Interviewer: What surface does this minibinder cover?

Designer: A stretch of greasy helices, exposed strands and lysine- and arginine-bearing loops on a phospholipid/glycerol acyltransferase domain-containing protein from Lewinellaceae. All structures and binding effects here are computed estimates, untested by experiment.

Interviewer: The target sequence is MEVVDHNNGDWPDHCIVAVAPHTSNRDFPYGIYSRPVLGVDIHWVGKESLFKWPMGSILRYLGGVPVVRSRRTNFVQSVAEIFKREKVFRLCIAIEGTRSKVERFKTGFYFIALEAGVPIVLTRWDFGNRKLEFSKPFHPTGNIREDFDFIYRHFDGIKGLVPENSFTYDPAVLDALPEVRQ

The starting binder, our first baseline, is SLEEAIIDFLSGTIAIGAYANERLLAEGRSEEDDEEDDRMIAKLRKIQVKKVRRVLRLYRERFGQ

The predicted pose of the binder on its target:
């Protein structure tokens, strides 16, 4: 597997690492994988109860950050607040959705990035060419339609681990995007 | 071996992290998802605690109890 890091190891301390297409969980570039390959810590979030003793310390060492998710909390804001309190936080998110006939990206990562004011590293997992490719930071503008047109074009045509799961961009998916609140 | 037990523990811990990340960041979550997560977390933690105990036992056997 070739790794292409367009940042050359010089990543923002705070970013979203958006990954597509979806791969197996063992392929996720978490702390123990990212550190020897990139020299960069990449983080993940988990439910608070997972971090109770005795697992908490090892999970945090491997890049884990506990988060409370409940119906009474704004989850996007809760994740965005981690970026404010942690000196370094690079949250890995698989963005491929599961809509029935049309491949669509989840939108949560985008709204987290907007709320936190952080860029997105667009990460192509191109199994067809045996390449893992990390973009330079992309800064959301708040124009969700233009931003997602760029994001979708970035991932267009990439073949996943299973070839029938390759991603094909249809601009009609932009019509389903939510409105950005100002 | 001790080395194999350590690798088994670390590999399982990484897999739990990936699972937890995907579950917590999923869209369209329901109360059933929260309950399922609680059950799975309890199960996965119990499995990993057993692995830690195995590592500690094998360490003591090699290095001197």
């Amino acid at each position: 597997m070739e790794v292409v890091d367009h940042n050359n190891g010089d990543w923002p301390d705070h970013c979203i690492v958006a990954v597509a297409p979806h791969t197996s969980n063992r392929d996720f570039p978490y702390g123990i994988y990212s550190r020897p390959v990139l020299g960069v810590d990449i983080h993940w979030v988990g439910k608070e109860s997972l971090f109770k003793w005795p697992m908490g310390s090892i999970l945090r060492y491997l890049g884990g950050v506990p988060v409370v998710r409940s119906r009474r909390t704004n989850f996007v804001q809760s994740v965005a607040e981690i970026f404010k309190r942690e000196k370094v936080f690079r949250l890995c998110i698989a963005i491929e959705g599961t809509r029935s006939k049309v491949e669509r990206f989840k939108t949560g990562f985008y709204f987290i990035a907007l709320e936190a004011g952080v860029p997105i590293v667009l990460t192509r997992w191109d199994f067809g060419n045996r390449k893992l490719e990390f973009s330079k930071p992309f800064h959301p503008t708040g124009n969700i339609r233009e931003d997602f047109d760029f994001i979708y074009r970035h991932f267009d045509g990439i073949k996943g681990l299973v070839p029938e799961n390759s991603f094909t961009y249809d601009p009609a998916v932009l019509d389903a995007l939510p409105e950005v609140r100002q | 071996s001790l080395e194999e037990a350590i690798i088994d523990f670390l590999s399982g811990t990484i897999a739990i992290g990936a699972y937890a990340n995907e579950r917590l960041l999923a869209e369209g979550r329901s109360e059933e998802d929260d309950e399922e997560d609680d059950r799975m977390i309890a199960k996965l933690r119990k499995i990993q605690v057993k692995k830690v105990r195995r590592v500690l036992r094998l360490y003591r056997e090699r290095f001197g109890q």

What happens when the binder takes Ala20Leu/Glu22Leu/Asp37Met?

Designer: That candidate ranks far worse. In the baseline's first helix, Ala20 grazes target Trp44 and Leu50, and Glu22 hydrogen-bonds to target His22; Asp37, in the second, brushes target Lys47. Leucine cannot make that hydrogen bond, but with no reliable pose, the cause stays open.

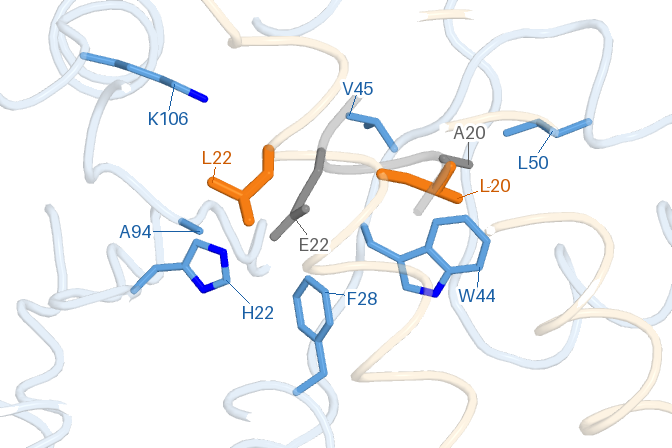
Glu22Leu and Ala20Leu near target His22, Trp44 and Leu50, with old side chains gray, new ones orange and target residues blue. The close-ups each come from a single predicted structure, whose polar contacts are dashed; the text counts only contacts that most of the models share.

Interviewer: And Asn21Met/Asp37Glu/Arg45Gln?

Designer: It ranks worse. Binder Asn21 hydrogen-bonds to the backbone of target Val45 and Cys92, and Arg45 to that of target Lys52 and Trp53. Methionine lacks asparagine's amide and glutamine is shorter than arginine, though the pose is too uncertain to blame any one mutation.

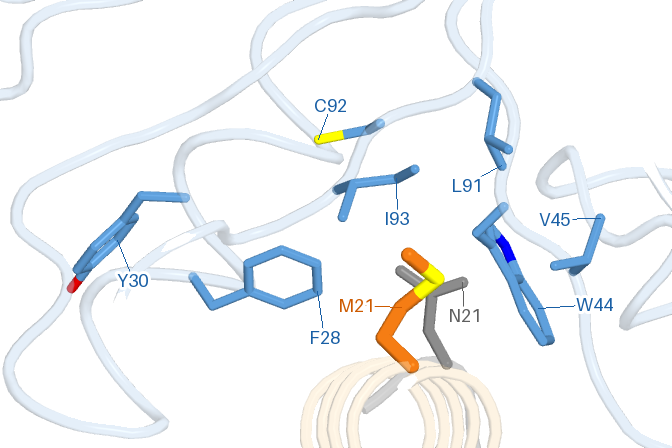
Asn21Met among target Trp44, Val45 and Cys92.

Interviewer: What about Asp38Trp alone?

Designer: The candidate ranks lower. Asp38, in the binder's second helix, forms a salt bridge with target Lys47. Tryptophan removes the charge and adds bulk; either could matter, and no dependable pose emerges.

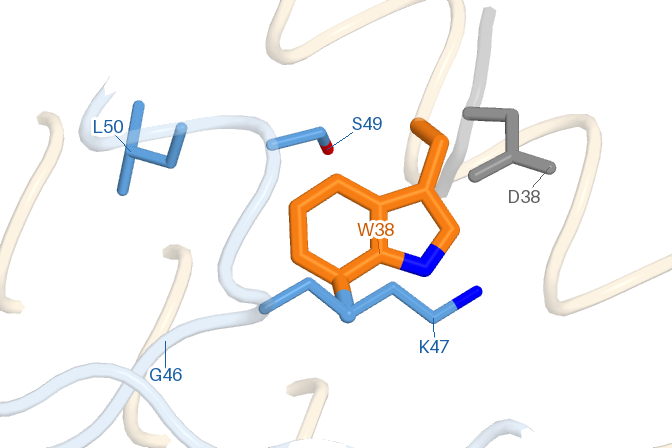
Asp38Trp beside target Lys47 and Ser49.

Interviewer: How does Ala18Lys/Glu22Leu/Arg45Pro fare?

Designer: It ranks far lower, without a trustworthy pose. Binder Ala18 rests against target Asn25 and Tyr30, where lysine might crowd. The side chains that hydrogen-bond from positions 22 and 45 also go, and proline may distort the second helix.

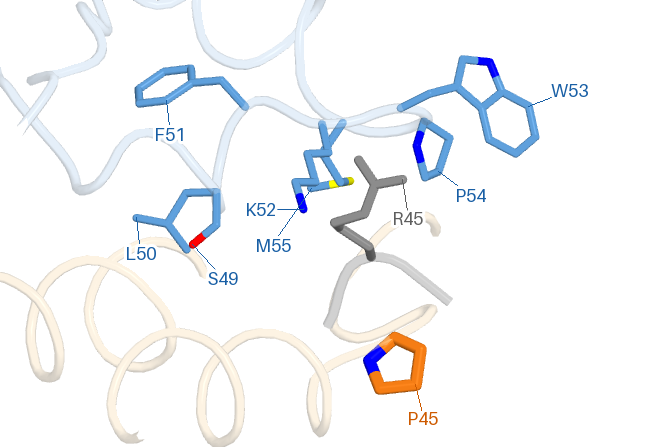
Arg45Pro near target Leu50, Lys52 and Trp53.

Interviewer: What does Ala26Val do?

Designer: It ranks worse. Ala26, in the binder's loop, makes a backbone hydrogen bond to target Arg69, which valine only skims. The branched side chain may shift the loop: binder Glu31 gains a salt bridge to target Arg71, but Leu25 leaves target Val45.

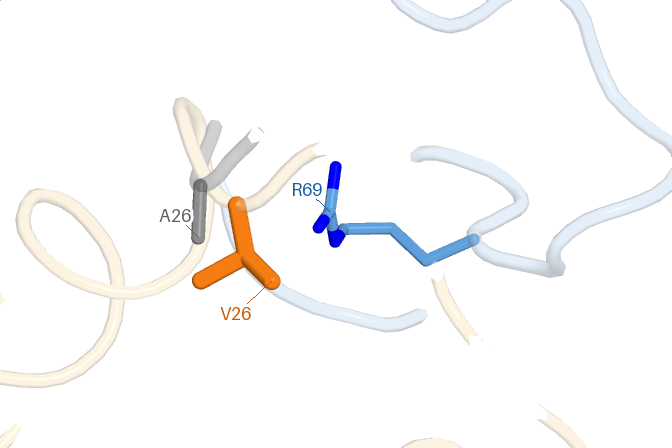
Ala26Val by target Arg69, with the old binder laid onto the new pose.

Interviewer: And Val52Phe?

Designer: This ranks far better and becomes the baseline. Val52, in the binder's second helix, has no steady contact, whereas phenylalanine lies against target Trp53 and Pro54. Aromatic rings pack well on tryptophan and proline, so the added reach probably extends the hydrophobic interface. The first helix adjusts too, bringing binder Phe9 onto target Pro54, and Leu10 and Thr13 onto target Ile58.

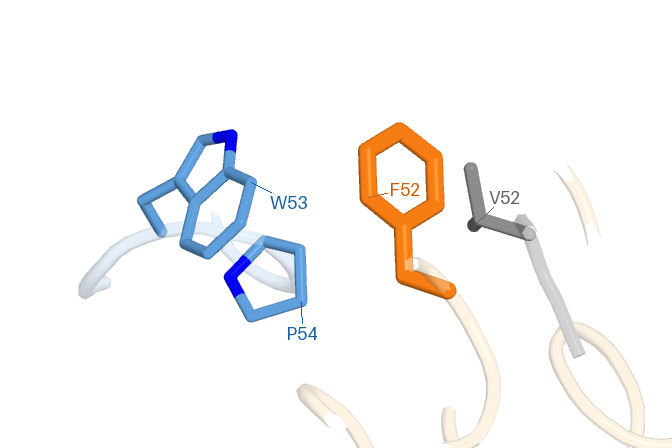
Val52Phe with target Trp53 and Pro54.

Interviewer: With that carried forward, what about Glu27Trp?

Designer: It ranks lower. Glu27, in the binder's loop, leans on target Lys106 and hydrogen-bonds to the backbone of target Thr107. Tryptophan gives up that bond and spreads across target Arg104, Phe105 and Lys106. Perhaps the ring is too bulky for this charged edge.

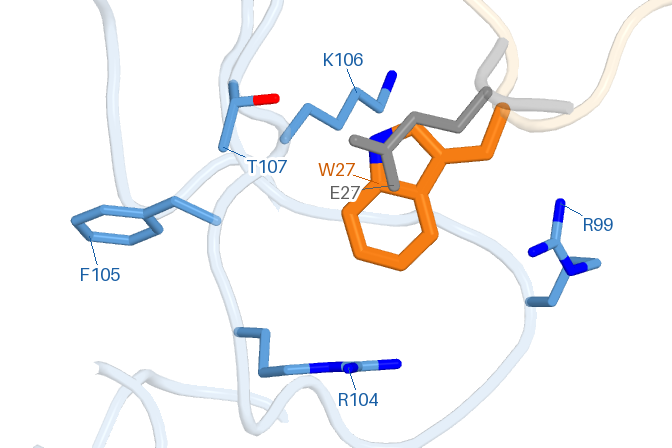
Glu27Trp alongside target Arg104, Phe105, Lys106 and Thr107.

Interviewer: How about Thr13Phe/Ile16Leu/Glu27Asn?

Designer: Together they rank far worse. Phe13 keeps threonine's contacts with target Met55, Ile58 and Leu59 and adds Leu62. However, Leu16 loses isoleucine's contact with target Met55, Asn27 hardly reaches target Lys106, and binder Phe9 and Leu10 slip off target Pro54 and Ile58. The first helix may be displaced, though no mutation is isolated.

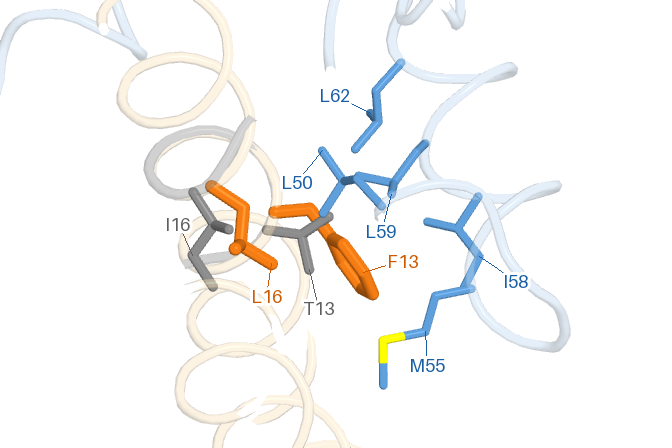
Thr13Phe and Ile16Leu near target Met55, Ile58, Leu59 and Leu62, with the old binder laid onto the new pose.

Interviewer: And Glu27Leu?

Designer: It ranks about level, so the baseline stays. Leucine still lies along target Lys106 but cannot bond to target Thr107. That suggests neither the charge nor the bond is essential here, and that tryptophan's trouble is size or shape.

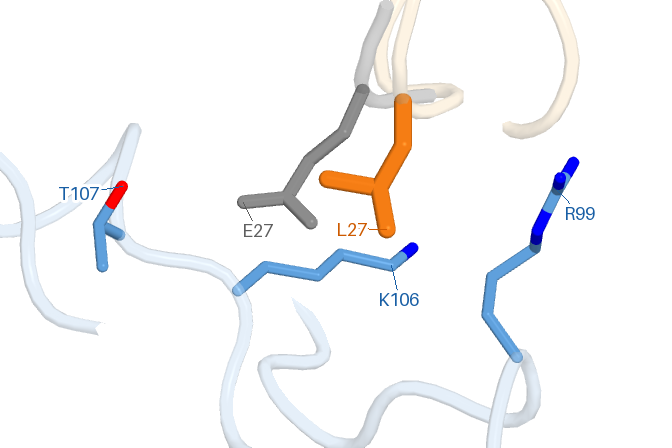
Glu27Leu next to target Lys106 and Thr107.

Interviewer: Where does Leu25Thr/Glu27Asp/Arg45Gln land?

Designer: It ranks far lower. Leu25, ending the binder's first helix, touches target Phe75 and Ile93; threonine keeps only Ile93. Gln45 trades arginine's contacts with target Lys52, Trp53 and Met55 for a hydrogen bond to the backbone of target Ser49. Asp27 adds hydrogen bonds around target Thr107, apparently without offsetting the losses.

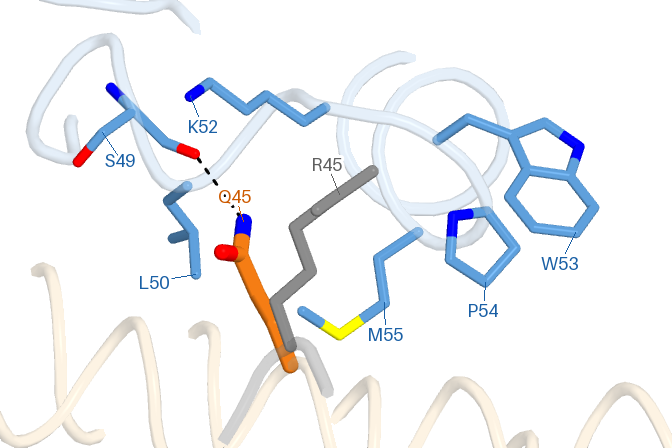
Arg45Gln near target Ser49, Lys52, Trp53 and Met55.

Interviewer: What comes of Gly17Pro?

Designer: That ranks worse. Gly17 sits mid-helix, just grazing target Trp44, Leu50 and Leu59. Proline packs against target Tyr30 and Trp44, but binder Leu10 loses target Ile58 and Ala20 loses target Leu50. Lacking a backbone amide hydrogen, proline may bend the helix.

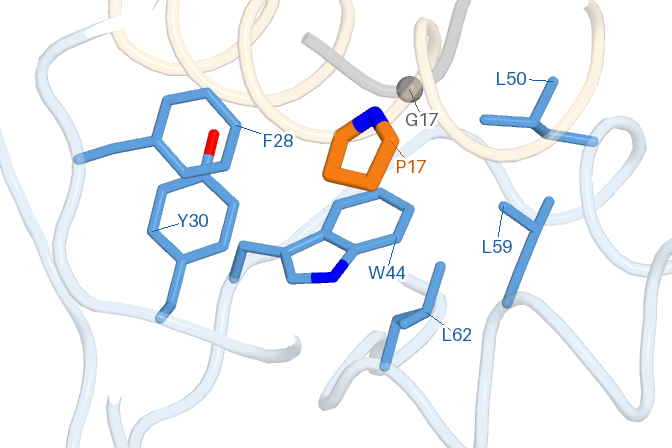
Gly17Pro among target Tyr30, Trp44, Leu50 and Leu59.

Interviewer: And Leu25Arg?

Designer: On its own, it ranks far worse. Like threonine, arginine keeps target Ile93 and loses Phe75; binder Ile41 also comes off target Leu50. The likely lesson is that this greasy spot prefers a nonpolar side chain of leucine's reach.

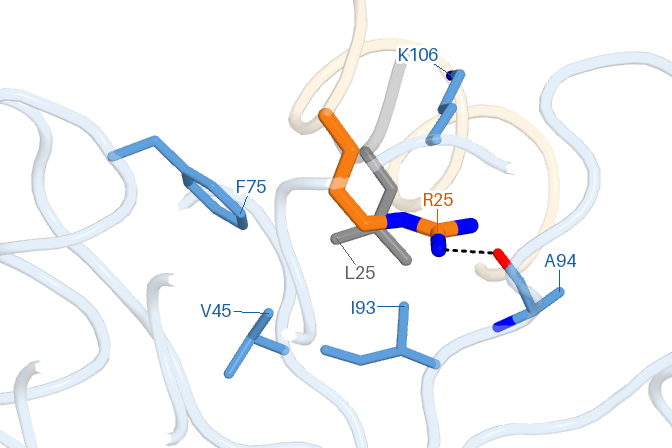
Leu25Arg beside target Phe75 and Ile93.

Interviewer: What about Ala20Phe/Leu44Ala/Val49Ala?

Designer: This candidate ranks higher and is the new baseline. Phe20 meets target Leu50 as alanine does, with more nonpolar surface to offer. Ala49 retains valine's contacts with target Trp53 and Pro54, and binder position 44 has no steady contact either way. Binder Glu27 also gains a salt bridge to target Arg104. The contacts don't reveal which mutation helps.

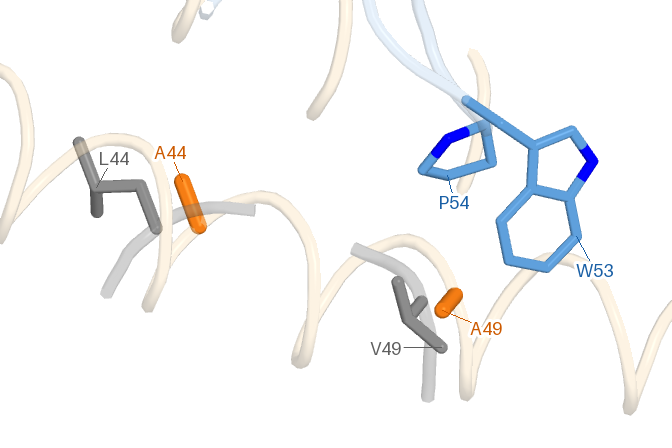
Val49Ala and Leu44Ala, shown with target Trp53 and Pro54.

Interviewer: From there, Phe9His/Ala18Phe/Glu27Gln?

Designer: The combination ranks lower. His9 loses phenylalanine's contact with target Pro54, and Phe18 reaches target Pro29 and Tyr30 instead of alanine's partner, Phe28. Neutral Gln27 drops the salt bridge to target Arg104. Any of these could contribute.

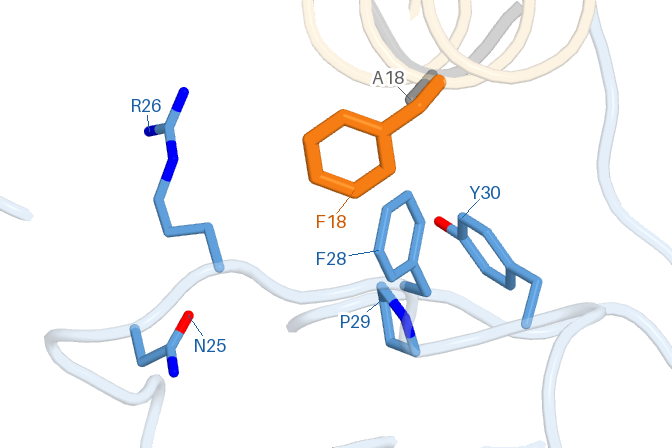
Ala18Phe near target Phe28, Pro29 and Tyr30.

Interviewer: How does Glu22Arg compare?

Designer: It ranks worse. Binder Glu22 rests on target Asn25, while arginine touches target Asp27 without a salt bridge. Binder Glu27 and Asp34 lose their bridges to target Arg104 and Lys47, so reversing the charge may unsettle the fit against this basic surface.

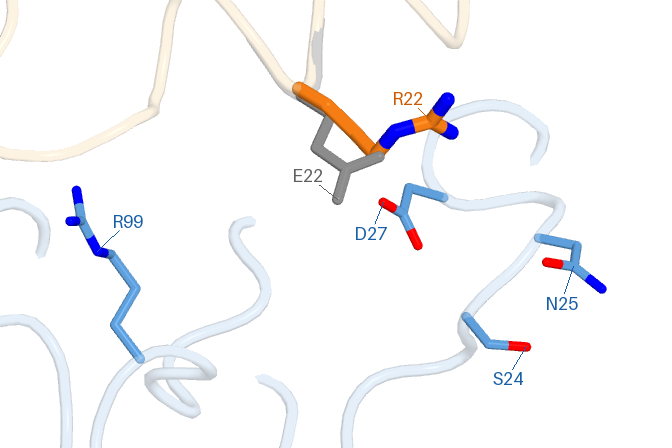
Glu22Arg by target Asn25 and Asp27.

Interviewer: And Leu10Trp/Leu24His/Glu27Asp?

Designer: It ranks far lower, with no credible pose. In the baseline, Leu10 covers target Ile58, Leu24 sits on target Val45, Gly46 and Phe75, and Glu27 pairs with target Arg104. Extra bulk, added polarity and a shorter acid are all plausible causes.

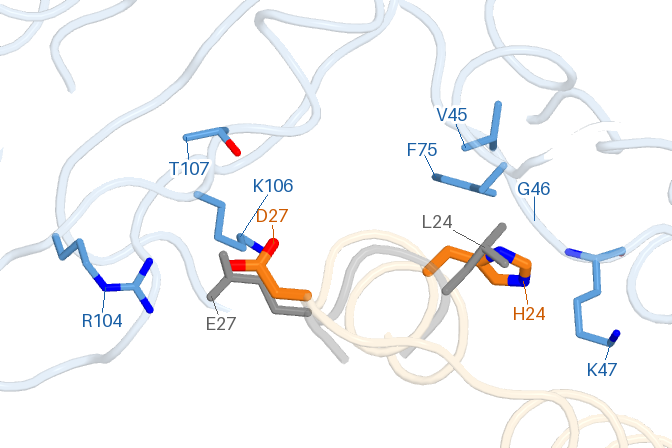
Leu24His and Glu27Asp near target Val45, Phe75, Arg104 and Lys106, with the variant laid onto the earlier design's pose.

Interviewer: Which design is best overall?

Designer: The one carrying Ala20Phe/Leu44Ala/Val49Ala/Val52Phe, which ranks far higher than the start and has a confidently predicted interface. Its sequence is SLEEAIIDFLSGTIAIGAYFNERLLAEGRSEEDDEEDDRMIAKARKIQAKKFRRVLRLYRERFGQ

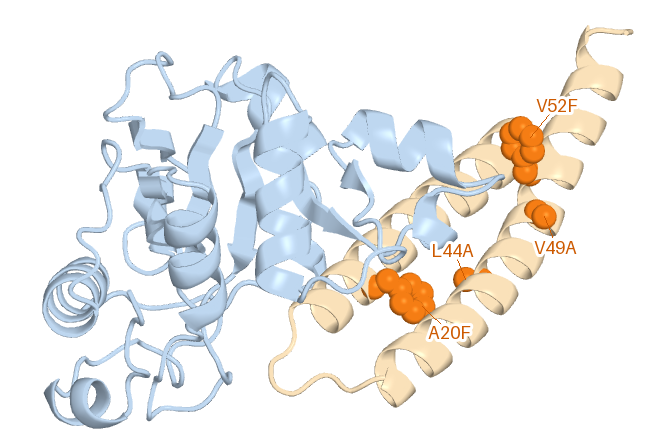
The final complex, target pale blue and binder pale orange, with side chains that differ from the start as orange spheres.

Interviewer: So what does this target want from a binder?

Designer: The predictions favor an aromatic ring at binder position 52 against target Trp53 and Pro54, and leucine at 25 against target Phe75 and Ile93. Single mutations support both. Binder Phe9, Leu10, Phe20 and Leu24 supply further nonpolar packing, and Asn21 and Arg45 bond to the target's backbone, though those positions change only in combinations.

They also favor acids at binder 38, facing target Lys47, and at 22, with small residues at 17 and 26. Position 27 pairs with target Arg104 as glutamate, yet accepts leucine in an earlier baseline. Avoid proline at 17, arginine at 22 or 25, valine at 26, and tryptophan at 27 or 38.